Nanobody design against a polymerase nucleotidyl transferase domain-containing protein

The target is a polymerase nucleotidyl transferase domain-containing protein from Bacteroidota.

Target sequence, possibly a single domain of the protein: MSKRMKNNNQIIEIIKNTAQEYLPDAEVLLFGSHARNEASTESDYDILLITKTKLSPKEKLPIRTKIRKSLLLIGIRSDILIQSKSEVDKKKKLPGHIVRKILREAILL

Starting nanobody, numbered sequentially rather than by an antibody scheme: QWQLVESGGGLVQAGGSLRLSCTASGFPLSLYAAGWYRQTAGNEREWVAFIGIRGAAYYADSVKGRFTISRDNAKNTVYLQMNSLKPEDTAVYYCATPDEYSDDSPSWGQGTPVTVSS

Predicted starting complex, target first:
Amino acid sequence: MSKRMKNNNQIIEIIKNTAQEYLPDAEVLLFGSHARNEASTESDYDILLITKTKLSPKEKLPIRTKIRKSLLLIGIRSDILIQSKSEVDKKKKLPGHIVRKILREAILL
Amino acid sequence: QWQLVESGGGLVQAGGSLRLSCTASGFPLSLYAAGWYRQTAGNEREWVAFIGIRGAAYYADSVKGRFTISRDNAKNTVYLQMNSLKPEDTAVYYCATPDEYSDDSPSWGQGTPVTVSS
């Protein structure tokens, strides 16, 4: 892989804009080690995209893939989760659900 | 057949300009982000510029303000306009897109050499 982006603010801007090119109305949240300020140079960027409308798994898969591969082009490794606002609202009420854990640490980009 | 072909390189004096083109065949470039990279002998490829599918553009610090990446989806082409060229810009320039069949490797062109003389 070619030389990575050097500026963390530029990396964050590219993540947000790349995701929103495919999902224009999505809120883009960072979670995981980068959100906790615990990341190594090899850590993936964990991204939650919250959409206004619900997407089926078949709709989500190609979108996640295109965003991930676009980011990988410039050396940004990512792990992308897509949930609608209604899905997030429902899941955050379920005991033990990963969405609750994500929302406690997430940073809106 | 997924192919990227770079063109437009050559010899130019410092302070001059060149426009590089990267034309895709076998797939619609409009579905993919694209990047320009450069490489000198004995070194790793260095990222230069990146453009998203809707035209948002980003640049390495070393070229910001001098280089402009753009795309023309009707021509299936991505461009790199290089102005105020310096001898340090001498390299082989490559374009790249995500590869539909590989998770870890982009699709690369063969490169177009640029030499900037002092």
């Amino acid at each position: 892989m070619s030389k990575r982006m050097k500026n963390n603010n530029q990396i964050i801007e590219i993540i947000k804009n790349t995701a929103q090119e495919y999902l224009p109305d999505a809120e883009v949240l960072l979670f995981g080690s980068h959100a906790r300020n615990e990341a190594s140079t090899e850590s993936d960027y964990d991204i939650l995209l919250i959409t206004k409308t619900k997407l089926s798994p078949k709709e989500k898969l190609p979108i996640r893939t295109k965003i991930r591969k676009s980011l990988l082009l410039i050396g940004i490794r990512s792990d992308i989760l897509i949930q609608s606002k209604s899905e997030v609202d429902k899941k955050k009420k379920l005991p033990g659900h990963i969405v609750r854990k994500i929302l406690r640490e997430a940073i809106l980009l | 057949q997924w192919q990227l072909v770079e063109s437009g390189g050559g010899l130019v004096q410092a302070g001059g300009s060149l426009r590089l083109s990267c034309t895709a065949s076998g797939f619609p470039l409009s579905l993919y982000a694209a990047g320009w990279y450069r490489q000198t002998a004995g070194n790793e490829r260095e990222w230069v510029a990146f453009i998203g599918i809707r035209g948002a553009a980003y640049y390495a610090d070393s070229v910001k303000g001098r280089f402009t990446i753009s795309r023309d989806n009707a021509k299936n082409t991505v461009y790199l306009q290089m102005n105020s060229l310096k001898p340090e810009d001498t390299a082989v320039y490559y374009c790249a897109t995500p590869d539909e069949y590989s998770d870890d490797s982009p699709s690369w062109g063969q490169g177009t050499p640029v030499t900037v003389s002092s």

All structures and binding effects here are computed, not measured.

The first step makes two changes to the binder, A34I in CDR1 and A56R in CDR2. The original alanines only graze the target, A34 at L73 and A56 at E21. True or false: with these changes, the binder is predicted to bind less well than the running best, for now the starting design.

True, it is expected to bind less well, so both alanines stay. The variant cannot be placed reliably on the target. One or both sites may lack room for a larger side chain, but their effects cannot be separated.

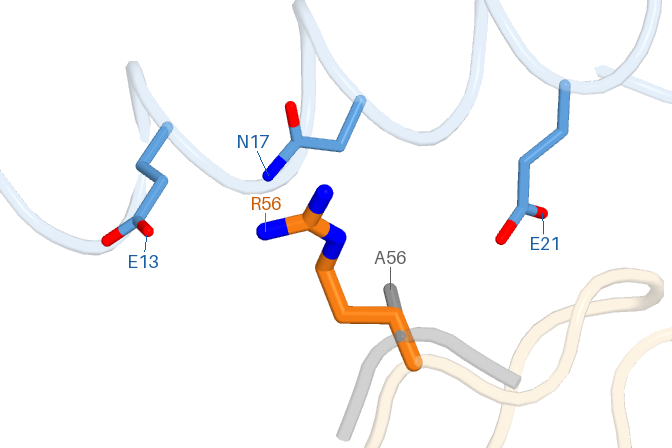
A56R near target E13, N17 and E21, with the old side chain in gray, the new one in orange and target residues in blue. The close-ups each come from a single predicted structure, whose polar contacts are dashed; only those that persist from model to model count as bonds in the text.

Next come F50P and G55R, both in CDR2. The binder's F50 rests against target L73 and I74, while G55 brushes target E21. Is this variant predicted to bind more tightly than the running best?

No, less tightly in the prediction, and it is set aside. Its position on the target is uncertain. Proline removes an aromatic ring from a hydrophobic patch and constrains the backbone, either of which could hurt, as could the loss of a flexible glycine.

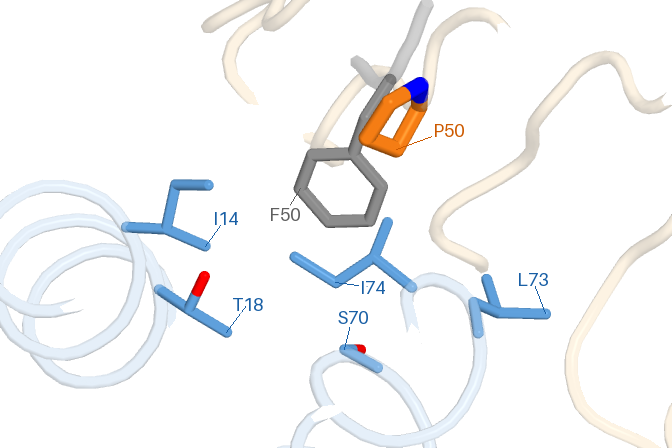
F50P with target I14, T18, S70, L73 and I74.

Y58K replaces a CDR2 tyrosine that lies against E13 and I14 on a target helix and hydrogen-bonds to N17 there. Can you tell whether the variant loses or gains affinity relative to the running best?

It loses predicted affinity, so Y58 stays. No dependable complex emerges. Although lysine might seem a good partner for the acidic target E13, the result suggests that a broad ring serves this surface better than a flexible, charged chain.

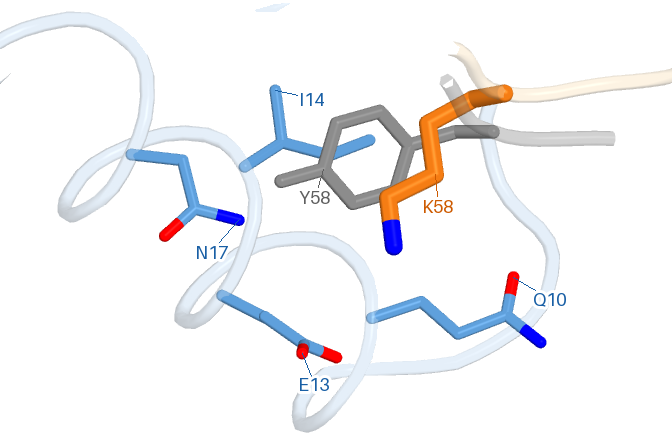
Y58K with target Q10, E13, I14 and N17.

This step pairs F50D with R54I in CDR2. F50 covers target L73 and I74, and the binder's R54 both leans on target E21 and hydrogen-bonds with it. Were the binder to carry these changes, how would it fare against the running best?

Far worse, by prediction, and neither is kept. With no trustworthy structure, the reason is an inference: aspartate would put a charge against hydrophobic side chains, where shedding water is costly. Isoleucine also removes a positive charge beside target E21.

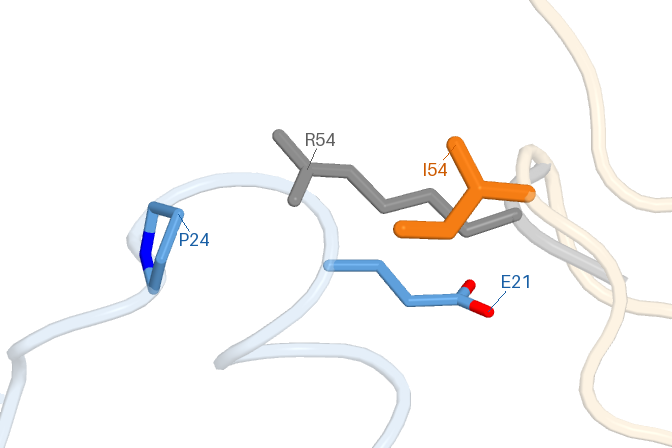
R54I with target E21 and P24, the variant overlaid on the earlier design's pose.

A33I enlarges a CDR1 alanine that sits against target S70. Does it reduce binding to the target?

Yes, it reduces predicted binding sharply, and the running best stands. The modelling finds no convincing way to seat the variant. Isoleucine branches right next to the backbone and may crowd the target helix while offering nothing to the serine's hydroxyl.

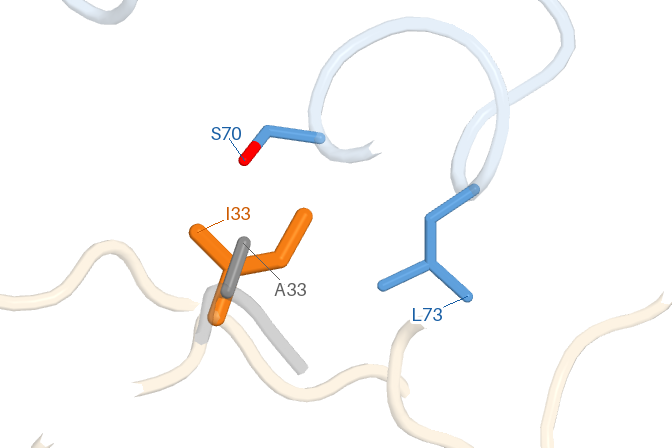
A33I with target S70 and L73.

A33H puts histidine in place of the same alanine beside target S70. True or false: with A33H, the binder no longer binds as well as the running best.

False; it is predicted to bind about as well, and the change is not carried forward. H33 contacts target T18, Y22 and S70 and hydrogen-bonds to E21 and S70, while the binder's F50 now reaches target I14. Size alone therefore cannot explain the isoleucine result. A flat, polar ring may fit where a branched hydrocarbon does not, though its extra contacts bring no clear gain.

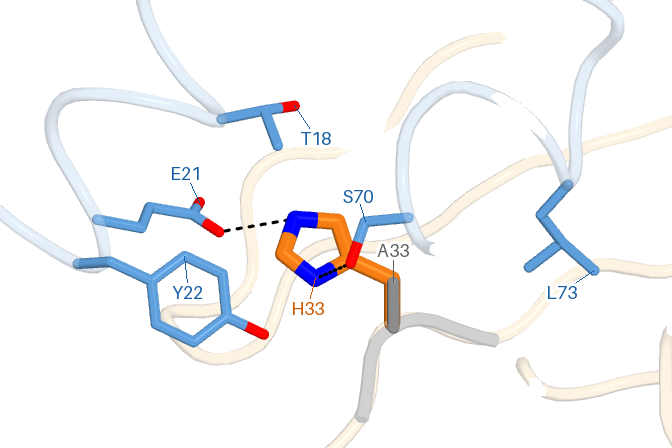
A33H with target T18, E21, Y22, S70 and L73.

Now consider I53W and R54K in CDR2. I53 lies against target E21 and Y22, with a hydrogen bond from its backbone to E21. The binder's R54 touches and hydrogen-bonds to that same glutamate. Does this variant bind more tightly than the running best?

Yes, it is predicted to bind more tightly, and it becomes the running best. W53 keeps the isoleucine's contacts, while K54 still touches target E21 but loses the hydrogen bonds. Elsewhere, binder R45 meets target S2, binder F50 reaches target I14, and binder Y58 trades target E13 for Q10. A ring at position 53 may suit target Y22, but the lysine or a small shift of the whole binder could also supply the gain.

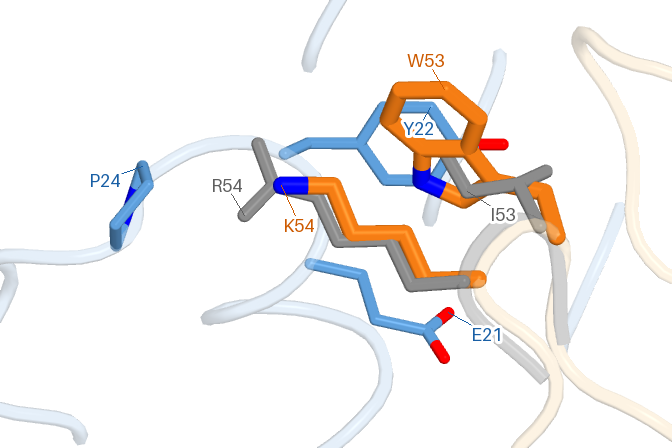
I53W and R54K with target E21, Y22 and P24.

Y59F in CDR2 comes with S102T in CDR3. Y59 hydrogen-bonds through its backbone to target Q10, and S102 only skims target K69. Would you expect a loss or a gain of affinity relative to the running best?

The prediction is a large loss, and both changes are dropped. The new residues keep the old contacts, so nothing local explains it. Farther off, the binder's framework residues Y37 and R45 lose touch with target S2, and R45 loses a backbone hydrogen bond with target K3. That looser hold on the target's N-terminus may outweigh the contacts gained from binder A56 to target E21 and from binder Y58 to target E13.

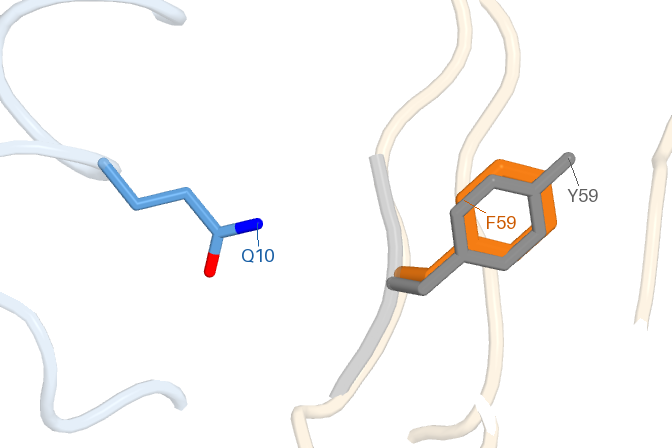
Y59F with target Q10.

S102N changes only that CDR3 serine, at the fringe of target K69. If the binder carried it, how would it compare with the running best?

It is predicted to do better, and S102N joins I53W and R54K in the running best. Asparagine makes just as little contact with target K69, so the contacts do not explain the gain. One possibility is that it favors a useful shape of the CDR3 loop.

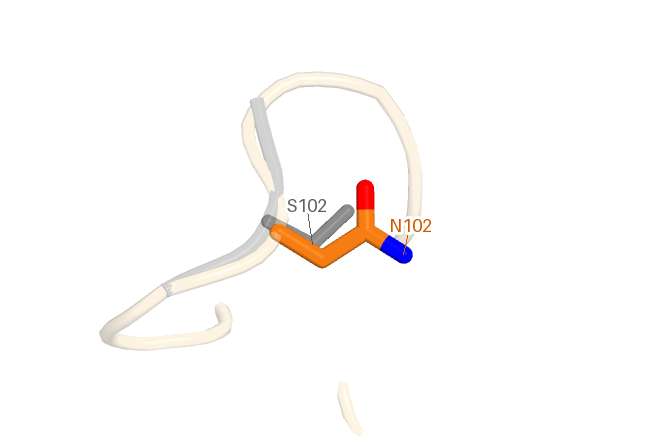
S102N, with no target residue close enough to be drawn.

The next step combines W53H and Y59Q in CDR2. W53 rests on target E21 and Y22, and Y59 makes its backbone hydrogen bond to target Q10. Does the pair reduce binding?

No, it increases predicted binding, and both changes enter the running best. H53 touches the same two target residues and has a backbone hydrogen bond to E21. Q59 preserves the bond to target Q10, which needs no particular side chain. A smaller, polar ring may sit more comfortably beside a glutamate, but either change could be responsible.

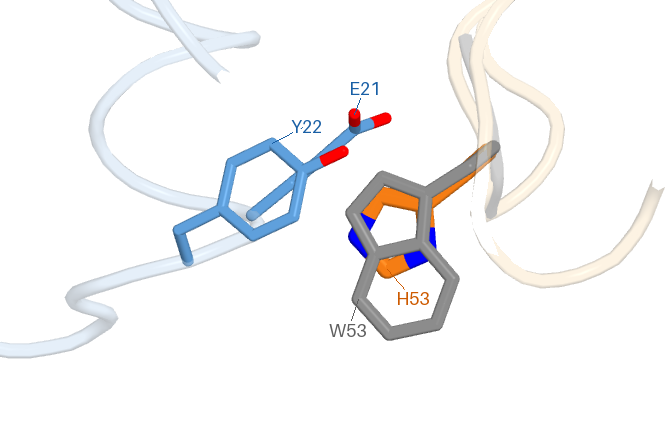
W53H with target E21 and Y22.

F50L in CDR2 is paired with P98W in CDR3. In the running best, F50 contacts target I14, L73 and I74, and P98 nestles against target K69 and L73. True or false: with these changes, the binder falls short of the running best.

True, its predicted binding is far weaker, and neither change is kept. There is no reliable picture of the new contacts. Leucine may cover the hydrophobic patch less fully, and tryptophan may be too bulky for the proline's place.

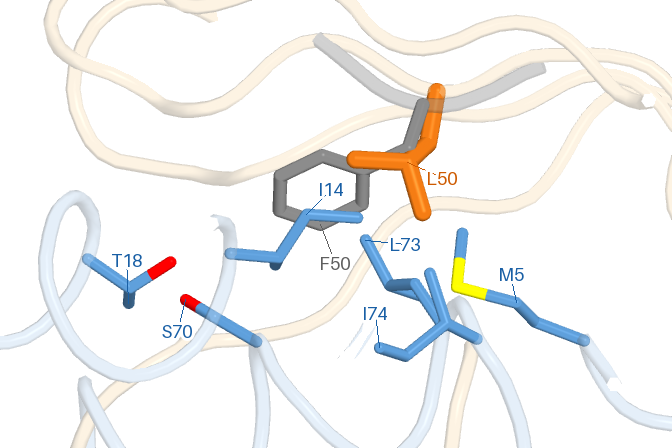
F50L with target M5, I14, T18, S70, L73 and I74, the variant overlaid on the earlier design's pose.

P98D alone replaces that proline next to target K69 and L73. Does this variant hold the target more tightly than the running best does?

No, the prediction is much weaker binding, so P98 stays. The variant has no well-defined placement. Aspartate could in principle pair with target K69, but it would also bring a charge up against L73. Proline's compact, nonpolar ring and its stiffening of CDR3 probably matter more.

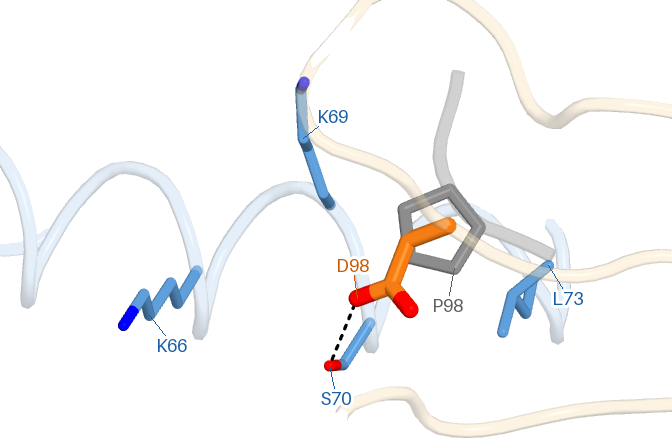
P98D with target K66, K69, S70 and L73.

Here F50I in CDR2 accompanies D104G in CDR3. F50 spans target I14, L73 and I74, while D104 forms a salt bridge with R77 on a target strand. Does affinity rise or fall relative to the running best?

Computed affinity falls steeply, and the running best is unchanged. The modelled complex is too uncertain to read. Isoleucine may be a poor substitute for the flat ring, while glycine cannot form the salt bridge and may loosen the loop.

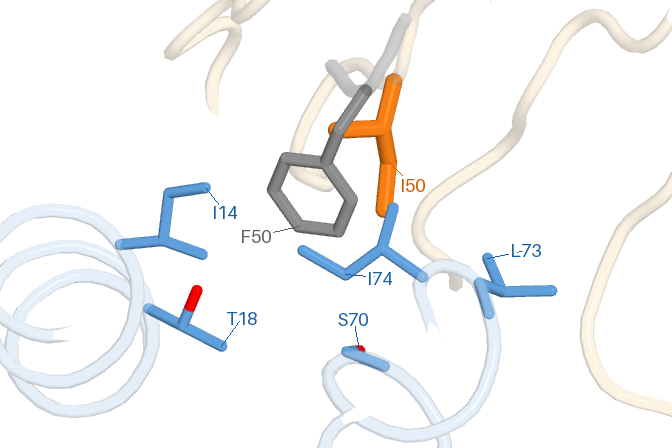
F50I with target I14, T18, S70, L73 and I74.

Take A34L in CDR1 together with H53Q in CDR2. A34 is in marginal contact with target L73. H53 lies on target E21 and Y22, its backbone hydrogen-bonded to E21. How would a binder with both changes fare relative to the running best?

Far worse, according to the prediction, so both are discarded. L34 still hardly reaches target L73. Q53 keeps the backbone bond and the contact with target Y22, even adding a hydrogen bond there, but no longer packs against target E21. Binder K54 and Y58 gain contacts with target E21 and E13 respectively, while binder W47 loses its backbone hydrogen bond with target K3. The cost may come from that lost bond, the missing ring, or leucine crowding the nanobody's own core.

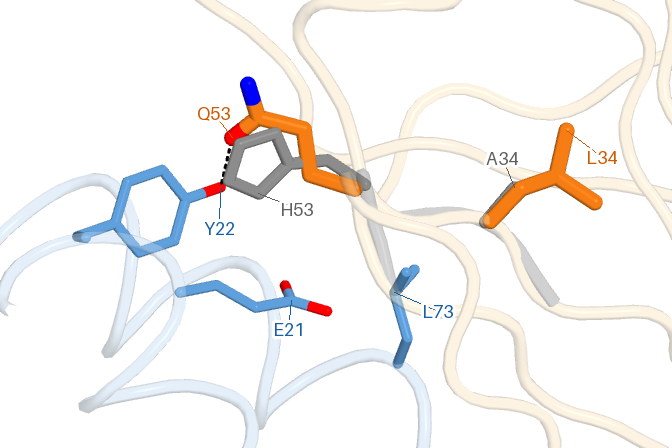
H53Q and A34L with target E21, Y22 and L73.

P98M and P106V replace two CDR3 prolines. Both touch target L73, and P98 also touches target K69. Do these changes reduce binding?

Yes, predicted binding drops, and the prolines stay. M98 contacts target K66, K69 and S70 but leaves L73, while V106 contacts target L72 and L73. The binder's A33, H53 and D103 also gain contacts. A longer list of contacts is thus no guarantee of improvement, perhaps because a loop without its prolines pays more to hold its bound shape.

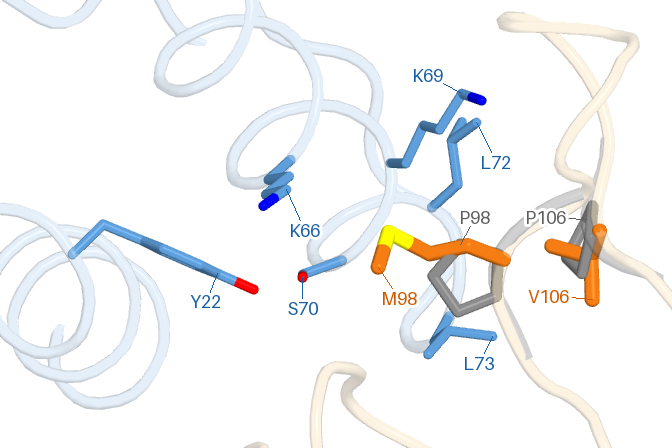
P98M and P106V with target Y22, K66, K69, S70, L72 and L73.

This step brings A56G in CDR2 and D104Y in CDR3. A56 just brushes target E21, and D104 makes the salt bridge to target R77. True or false: this variant no longer binds as well as the running best.

False; modelled binding is about the same, and the running best is retained. G56 makes a backbone hydrogen bond to target E21, and binder H53 adds a hydrogen bond to it too. Y104 gives up the salt bridge and only grazes target L72. Either the bridge is worth little or the new bonds make up for it.

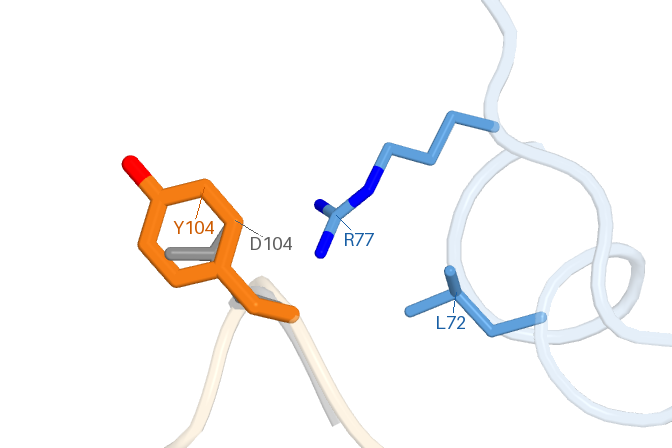
D104Y with target L72 and R77.

F50N in CDR2 is tried with A96S in CDR3. F50 sits on target I14, L73 and I74, whereas A96 scarcely meets target L73. Does the variant bind more tightly than the running best?

No, it is expected to bind far less tightly, and it is dropped. Of the three target residues, N50 reaches only I74. The binder's Y37 also stops packing against target L73, although its A33 gains contact with target S70. A small, polar side chain probably leaves the hydrophobic patch poorly covered, though A96S may contribute.

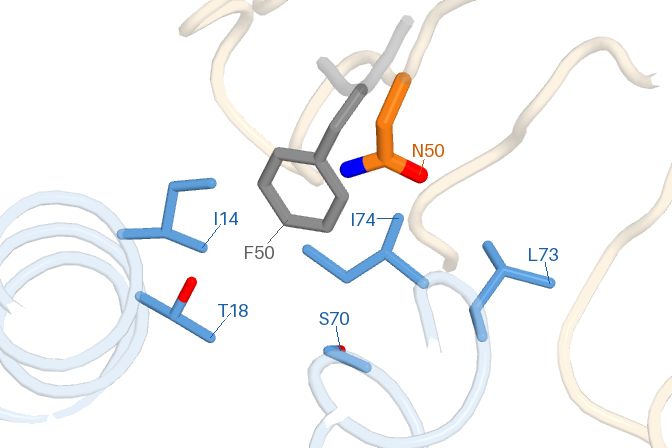
F50N with target I14, T18, S70, L73 and I74.

F50I and Y58Q replace two CDR2 rings. F50 contacts target I14, L73 and I74, and Y58 contacts target Q10 and I14. Can you say whether this variant gains or loses affinity against the running best?

It loses a great deal of predicted affinity and is not kept. I50 touches the same three target residues, and Q58 contacts target E13 and I14, with a hydrogen bond to E13. The binder's G55 and A56 gain backbone bonds to target E21, while its W47 reaches target I14 but loses the backbone bond with target K3. Touching the same residues may not mean filling the space as well as a ring does, though neither change can be blamed alone.

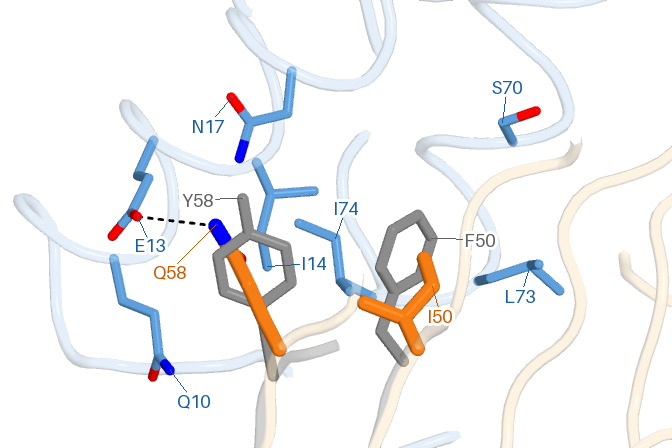
F50I and Y58Q with target Q10, E13, I14, N17, S70, L73 and I74.

The best design overall carries I53H, R54K, Y59Q and S102N, and is predicted to bind far better than the start, with a confidently modelled interface. Its sequence is: QWQLVESGGGLVQAGGSLRLSCTASGFPLSLYAAGWYRQTAGNEREWVAFIGHKGAAYQADSVKGRFTISRDNAKNTVYLQMNSLKPEDTAVYYCATPDEYNDDSPSWGQGTPVTVSS

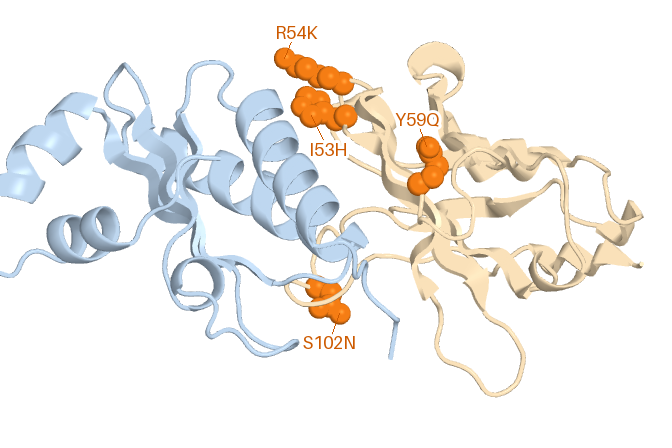
The whole final complex, with the target in pale blue, the binder in pale orange and the side chains that differ from the start as orange spheres.

Against this target, the predictions favor a binder that covers the hydrophobic patch of I14, L73 and I74 with rings: the aromatic Y37, W47, F50 and Y58, and the prolines P98 and P106. Single changes support keeping Y58 and P98. Every variant lacking F50 does worse, although each carries a second change.

Around that patch, the favored design relies heavily on backbone hydrogen bonds. Binder R45 and W47 hold target K3, binder Q59 holds target Q10, and binder D99 and E100 hold target K69. The binder's acidic D103 pairs with target R68 and K69, while the salt bridge from its D104 appears more negotiable. Beside target E21 and Y22, the predictions favor histidine at binder position 53 with lysine at 54, along with glutamine at 59, though all three arrive in paired changes. Asparagine at 102 helps on its own, for reasons the contacts do not reveal.

The predictions argue against charged side chains at binder positions 58 and 98, and probably 50, against isoleucine at 33 and, less certainly, against extra bulk at 34. They also disfavor variants that loosen the framework's hold on the target's N-terminus, even when new contacts appear elsewhere.